Engineer: The target is a fluoroacetyl-CoA-specific thioesterase-like domain-containing protein from Clostridium, possibly just one domain of it, and the binder is a nanobody.

Target sequence: MDFNALFKIGETLVNEYIVKSEDTADFIGNKGVTTLSTPSMIRFIEDTANHIVVDNMPQNYRSVGTKINVEHINPTSINTKVTVKATLVAIEGRKLSYTVEAFNEKCKIGFGIYEQHIINLGNFLSKD

Starting nanobody: EVQLVESGGGLVQAGGSLRLSCVASGITISDDTLAWYRQPPGNERDWVATIIGSITLYADSVKGRFTVSRDNAKNTLYLQMNSLEPEDTATYYCWDVDDDIWGQGTLVTVSS

Backbone model:
């Protein structure tokens, strides 16, 4: 299947998130650090990027994350809006590459690269 | 007027090196996500490399041979191409991903 024909290079999606208590470093064991955790910023990034391709993905195929390379460069307080921008910049067979950026209401808080691999869901779930 | 202008293409022997430049005018590219694409004769454009902040990413076919970089003082994106192969023959385009602006392209021909 030619996945290059299904998706548009340059397609961009912007999503918004509110930092909840479960999204903080405090929640994952860094007691008292009530700012957005790096894993939660990554979750927002992956969620945004996946929505670029989901509507045009063939019925029995999914995209799964394979590499994240991001910098978390500024803190974000709980109950603050985070805006994530993802852009599909490359397709190499079944490999999808995205550039990603995250912002709070004041500044850029993160940026980098997210990669996914397109899998056949039936085959993937039957593996050991 | 906003434009990206590639230069540095030409004819080179296999195993040789070239450095491509992409100079921006009318915009500042220092904070932008930037990429190189190439179009081999008679084919569609293929991704080559992307730079965002300090992070770079390369197509598997060029990894280890090509290096993307930028010089913010010169408002310029670079592509250093080493160990060139005939399969690298293409018109090379720079792309400002954030503004969705493409350059006009510069032709690289790699002879055997």
């Amino acid at each position: 299947m030619d996945f290059n024909a299904l998706f548009k290079i340059g397609e961009t999606l912007v999503n918004e998130y509110i930092v909840k208590s479960e999204d903080t470093a405090d929640f994952i064991g860094n007691k008292g650090v009530t700012t957005l955790s790096t894993p939660s910023m990554i979750r927002f990034i992956e969620d945004t990027a996946n929505h670029i391709v989901v509507d045009n993905m063939p019925q029995n195929y999914r995209s799964v994350g394979t590499k994240i390379n991001v910098e978390h460069i500024n803190p974000t307080s709980i109950n603050t809006k985070v805006t994530v921008k993802a852009t599909l910049v490359a397709i190499e067979g079944r490999k999808l590459s995205y550039t990603v950026e995250a912002f709070n209401e004041k500044c850029k808080i993160g940026f980098g690269i997210y990669e996914q691999h397109i899998i056949n869901l039936g085959n993937f779930l039957s593996k050991d | 007027e906003v434009q990206l202008v590639e230069s540095g293409g030409g004819l080179v022997q296999a195993g040789g090196s070239l450095r491509l430049s992409c100079v921006a005018s009318g915009i500042t590219i220092s904070d932008d996500t930037l990429a190189w694409y190439r179009q081999p004769p008679g084919n569609e454009r293929d991704w080559v490399a992307t730079i965002i902040g300090s992070i770079t990413l390369y197509a598997d076919s060029v990894k280890g041979r090509f290096t993307v970089s930028r010089d913010n003082a010169k408002n310029t994106l670079y592509l250093q191409m080493n160990s060139l192969e005939p399969e690298d023959t293409a018109t090379y385009y720079c792309w400002d991903v954030d503004d969705d602006i493409w350059g006009q392209g510069t032709l690289v021909t790699v002879s055997s």

Where is the site?

Analyst: Mostly on the target's strands, where nonpolar V89, F111 and I113 lie among charged residues such as E71, K85, E92 and E101. The nanobody's CDR2 covers the F111 and I113 area, its CDR3 reaches I9, K85, T87 and V89, and its framework meets V89, A90 and E92. Numbering runs sequentially along each chain, without an antibody scheme. The structures are computed, and every effect on binding is a judgment from a model's scoring of the interface, not a measurement.

Engineer: Every swap is in the nanobody, and each mutant is built on and compared with the incumbent, the best design so far. How does T50Y+I52V+S54I in CDR2 fare?

Analyst: Predicted affinity falls sharply, with no reliable placement on the target. In the incumbent, T50 grazes the target's V89 and T99, I52 rests on its T99, F111, G112 and I113, and S54 hydrogen-bonds to its E71. The swaps add a ring, trim a packing side chain and remove a hydroxyl, and any of these could be responsible.

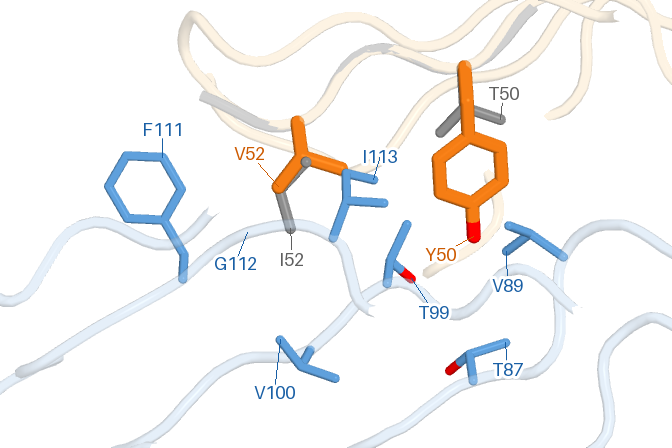
I52V and T50Y overlaid on the incumbent's pose near target V89, T99, F111 and I113, with old side chains gray, new ones orange and target residues blue. The close-ups each come from a single predicted structure, whose polar contacts are dashed; the discussion ignores those that don't recur across predictions.

Engineer: What about G53L+I55F+L57H, in the same loop?

Analyst: It scores far below the incumbent and has no dependable pose. G53 sits at the edge of the target's F111, I55 lies against target N69 and F111, and L57 against target I113. Crowding or lost glycine flexibility is plausible, but the three effects can't be separated.

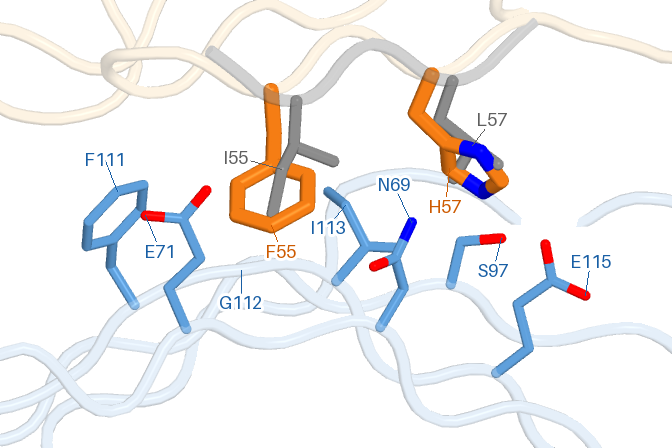
I55F and L57H with target N69, E71, F111 and I113.

Engineer: And D100N, in CDR3?

Analyst: Computed binding goes down. The swap removes a negative charge, but neither aspartate nor asparagine keeps a steady contact with the target, so the interface doesn't explain the drop.

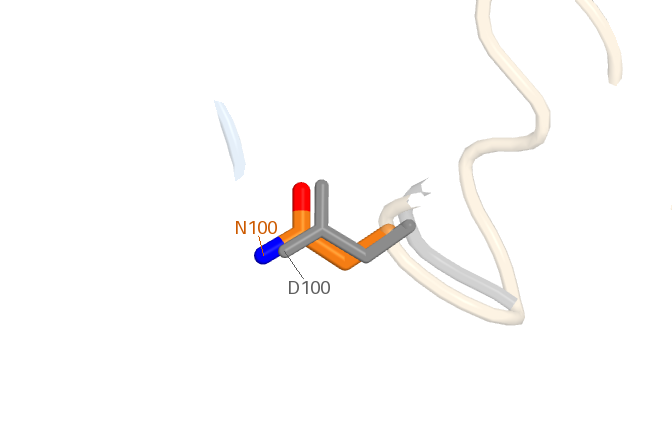
D100N, with no target residue near enough to draw.

Engineer: What does I52W do in CDR2?

Analyst: The modelled interaction gets much weaker, and the complex becomes uncertain. Isoleucine fits against the target's T99 and its F111 to I113 stretch. Glycine G112 there has no side chain, which probably leaves a hollow suited to isoleucine but too small for tryptophan's double ring.

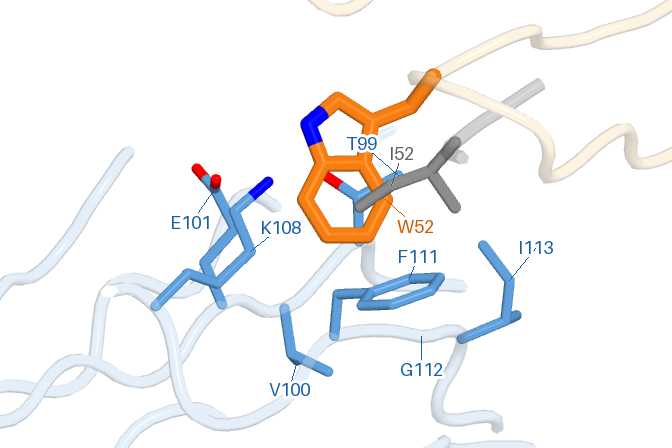
I52W with target T99, F111, G112 and I113.

Engineer: Suppose CDR1 changes too, with T33L+S54T+L57A.

Analyst: That mutant is far inferior by the score, with no trustworthy pose. Leucine adds bulk where T33 meets the target's T99, threonine adds a methyl beside the hydroxyl that bonds to target E71, and alanine shortens the side chain on target I113. None can be blamed individually.

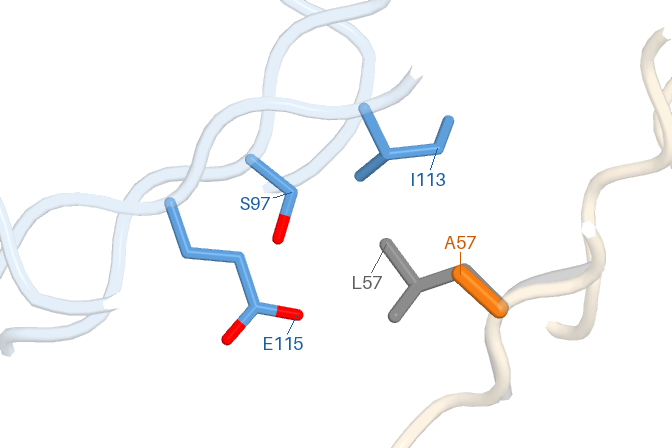
L57A with target S97, I113 and E115.

Engineer: How about T33Y+T50L+L57N?

Analyst: Again predicted affinity falls steeply, and the binder finds no settled position. Positions 33 and 50 both grow near the target's T99, while a polar amide replaces the leucine on target I113. Overfilling and a polarity mismatch are both possible causes.

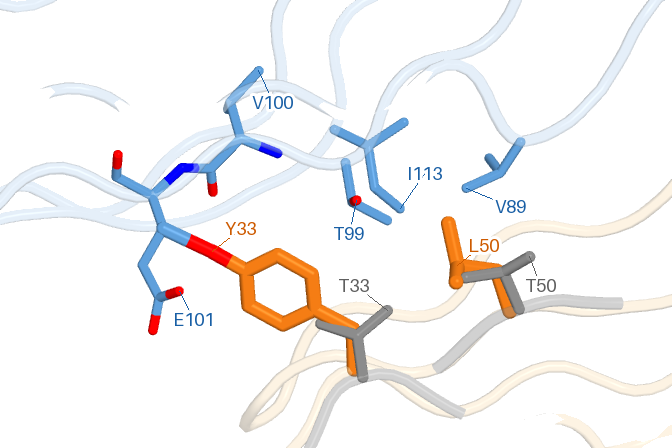
T33Y and T50L with target V89, T99 and I113.

Engineer: What happens with S54N+W95P+D98N, spanning CDR2 and CDR3?

Analyst: Computed binding goes down a long way, leaving no credible pose. The incumbent's W95 covers the target's I9, G10 and V89, a spread proline cannot match. Asparagine at 98 lacks the charge for the salt bridge to target K85, and the hydrogen-bond donor facing target E71 changes too. The losses may well add up.

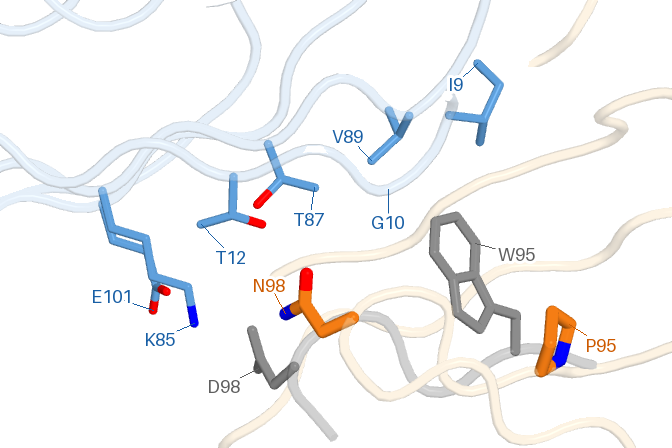
D98N and W95P overlaid on the incumbent's pose near target I9, G10, K85 and V89.

Engineer: Take L57G alone, in CDR2.

Analyst: Predicted affinity rises, and this becomes the incumbent. Glycine only brushes the target's I113, where leucine packs, but nearby binder residue I55 gains contact with target V70 and G112. Removing the side chain may let the loop settle closer, so giving up one contact can benefit a neighbor.

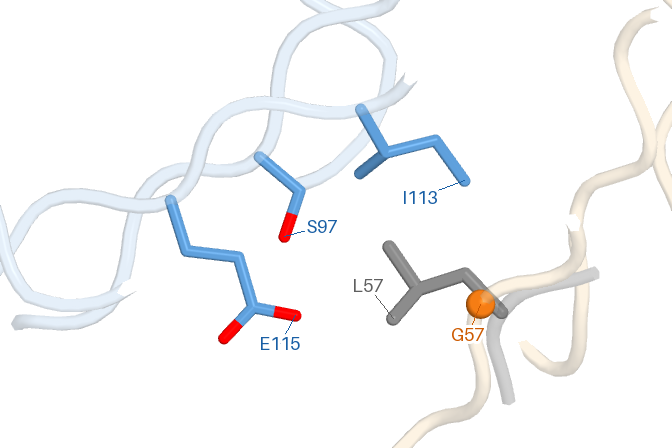
L57G with target S97, I113 and E115.

Engineer: With G57 in place, what does I52Y give?

Analyst: A mutant that scores well below the incumbent and can't be placed with confidence. I52 now touches the target's E101 as well as T99, F111, G112 and I113. With tyrosine and tryptophan each faring badly as single swaps, the likely reading is that this spot has no room for a large aromatic.

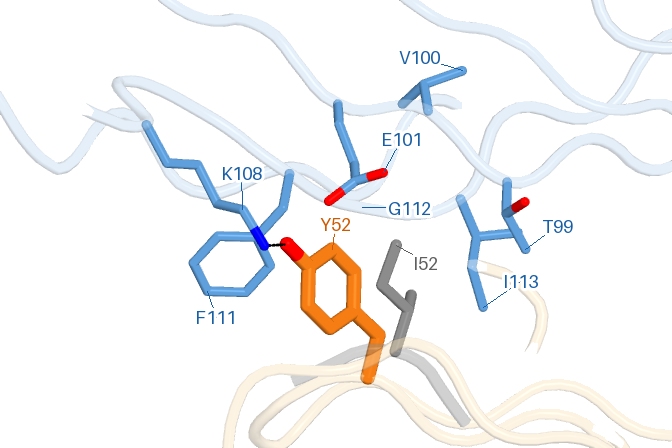
I52Y with target T99, E101, F111, G112 and I113.

Engineer: And A59D, at the end of CDR2?

Analyst: The modelled interaction gets far weaker, and no pose is convincing. Alanine makes only a glancing contact with the target's E92. Aspartate would put a negative charge beside that glutamate, so repulsion is a reasonable inference. Even a light contact can restrict what belongs at a position.

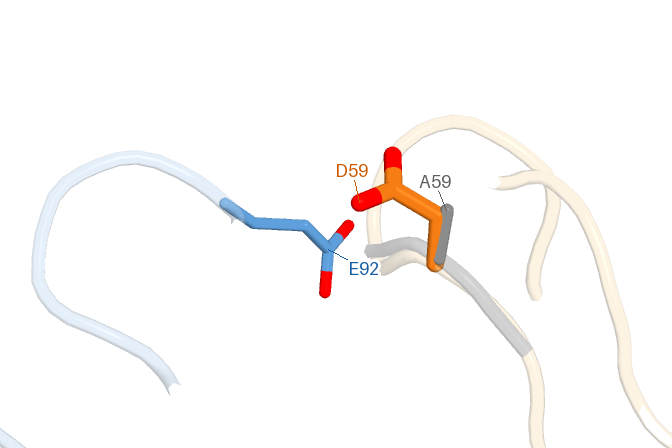
A59D overlaid on the incumbent's pose beside target E92.

Engineer: Back at position 57, how does G57N compare?

Analyst: It is greatly inferior by the score. The binder adopts a different pose, in which asparagine lies against the target's I9 and V89 and hydrogen-bonds to the V89 backbone, whereas glycine skims target I113. The amide may be a poor match for that nonpolar spot, and its new contacts evidently don't compensate for the rearrangement.

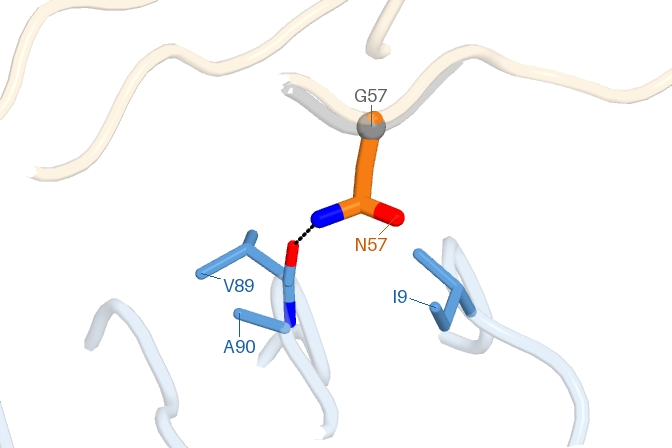
G57N with target I9, V89 and A90, the old binder overlaid on the mutant's pose.

Engineer: What about D99N, in CDR3?

Analyst: Computed binding goes up, so N99 joins G57 in the incumbent. Neither side chain holds a steady target contact, which leaves the gain unexplained. The same swap at binder position 100 scores below its own incumbent, so simply shedding negative charge is no rule.

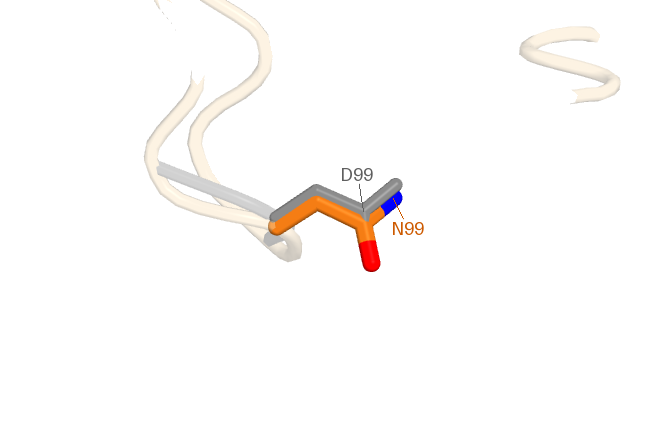
D99N, with no target residue within drawing range.

Engineer: And next door, D98T?

Analyst: Predicted affinity falls. Aspartate forms a salt bridge with the target's K85, while threonine hardly reaches it, and the binder's I52 also loses contact with target T99. The swap does remove a like charge near target E101, but the salt bridge appears to be worth more than that relief.

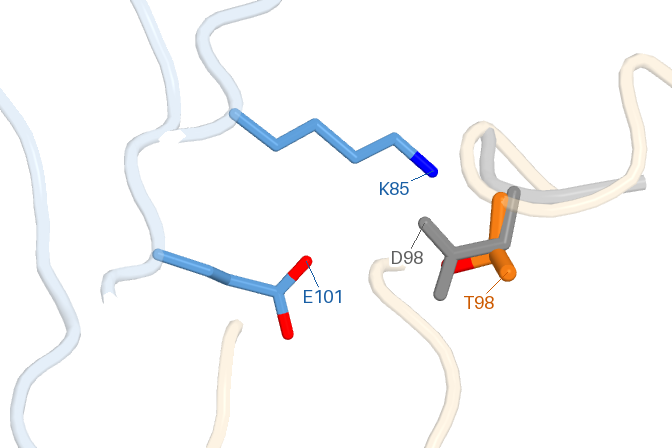
D98T with target K85 and E101.

Engineer: How does S54W+Y58W+A59Y in CDR2 come out?

Analyst: Far below the incumbent by the score, with no clear docking position. Tryptophan replaces the small hydroxyl donor for the target's E71, and larger side chains arrive where Y58 and A59 lightly touch target K95 and E92, respectively. Excess bulk is plausible, though no single swap is isolated.

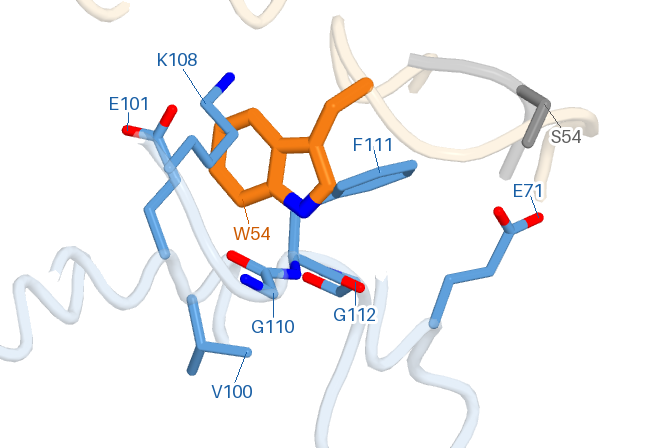
S54W overlaid on the incumbent's pose near target E71, E101, K108 and F111.

Engineer: What does T33S do in CDR1?

Analyst: The modelled interaction gets a great deal weaker. Threonine rests on the target's T99, but serine meets target I113 instead. The binder's I52 loses I113, and its D60 loses a backbone hydrogen bond to target E92. Keeping the hydroxyl without the methyl may leave too polar a side chain here, letting the interface slip.

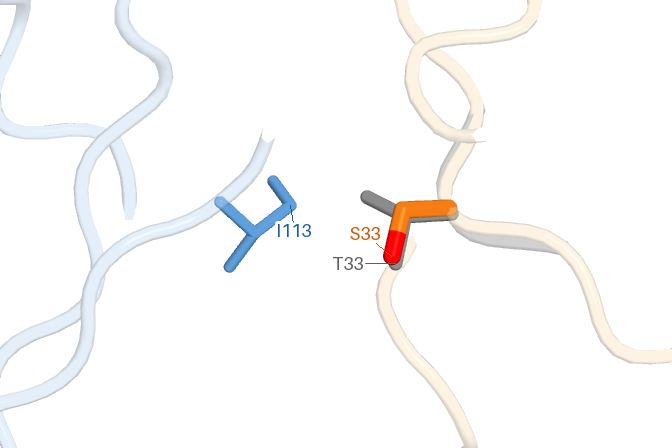
T33S with target I113, the old binder overlaid on the mutant's pose.

Engineer: And T28D+T33A+G57A, across CDR1 and CDR2?

Analyst: It scores above the incumbent and takes its place, with all three swaps carried forward. A33 keeps the contact with the target's T99, A57 packs against target I113, and position 28 has no steady target contact before or after. The binder's D31 gains a backbone hydrogen bond to target K108, and its T50 now sits on target I113, although its I52 loses target T99 and its I55 loses target G112. Small nonpolar methyls seem to suit this close fit, but the credit belongs to the set.

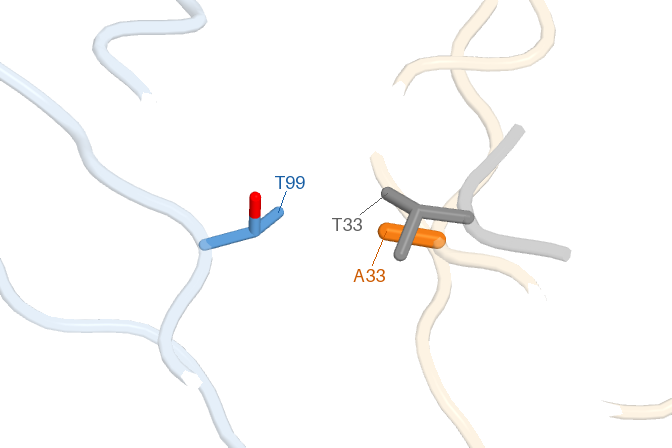
T33A with target T99.

Engineer: What about T50W, in CDR2?

Analyst: Computed binding goes down heavily. Threonine packs against the target's I113, and tryptophan extends that to target V89, A90 and S97. The binder's A57 loses I113, however, suggesting that the ring wedges the loop away. Neither the extra contacts nor the loss of a like-charge pairing between binder K63 and target K95 makes up the difference.

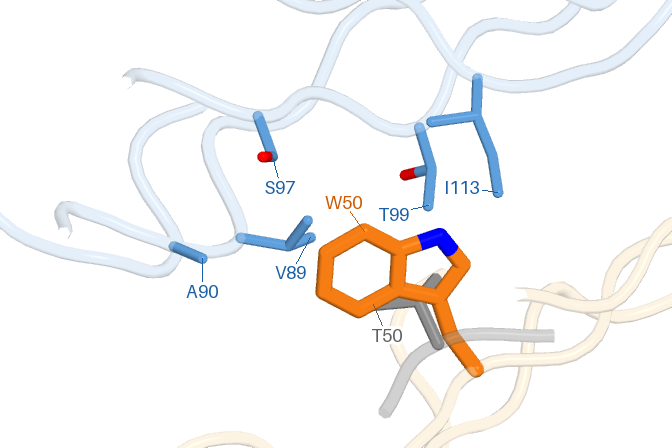
T50W with target V89, A90, S97 and I113.

Engineer: Which design is best overall?

Analyst: The one carrying T28D+T33A+L57A+D99N relative to the start. Its predicted affinity is far higher than the starting nanobody's, and its interface is modelled with confidence.

Final nanobody: EVQLVESGGGLVQAGGSLRLSCVASGIDISDDALAWYRQPPGNERDWVATIIGSITAYADSVKGRFTVSRDNAKNTLYLQMNSLEPEDTATYYCWDVDNDIWGQGTLVTVSS

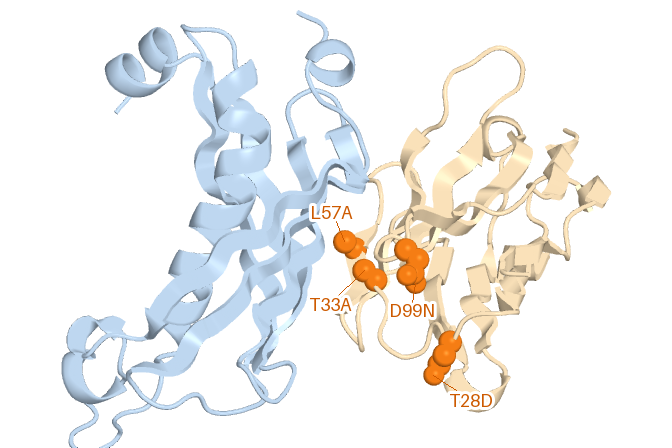
The whole final complex, with the target pale blue, the binder pale orange and side chains that differ from the start as orange spheres.

Engineer: So what does this target want from a binder?

Analyst: The predictions favor compact side chains over the target's T99, F111 and I113. That means isoleucine at binder position 52, alanine or glycine at 57, and alanine or threonine at 33, with T50 and I55 alongside. Around them, the favored design keeps binder W95 and V97 on the target's I9, T87 and V89 patch, and W47 on target A90 and E92, though none of those three is tested alone.

At the edges, the predictions favor an acid at binder position 98 for target K85. They retain binder S54 as a donor to target E71, along with hydrogen bonds from binder Y37 to the target's V89 backbone and from the binder's D31 backbone to target K108. Binder N99 and D100 are preferred for reasons the contacts don't reveal.

In the binder, they argue against large aromatics at 50 and 52, serine at 33, asparagine at 57, and aspartate at 59 beside the target's E92.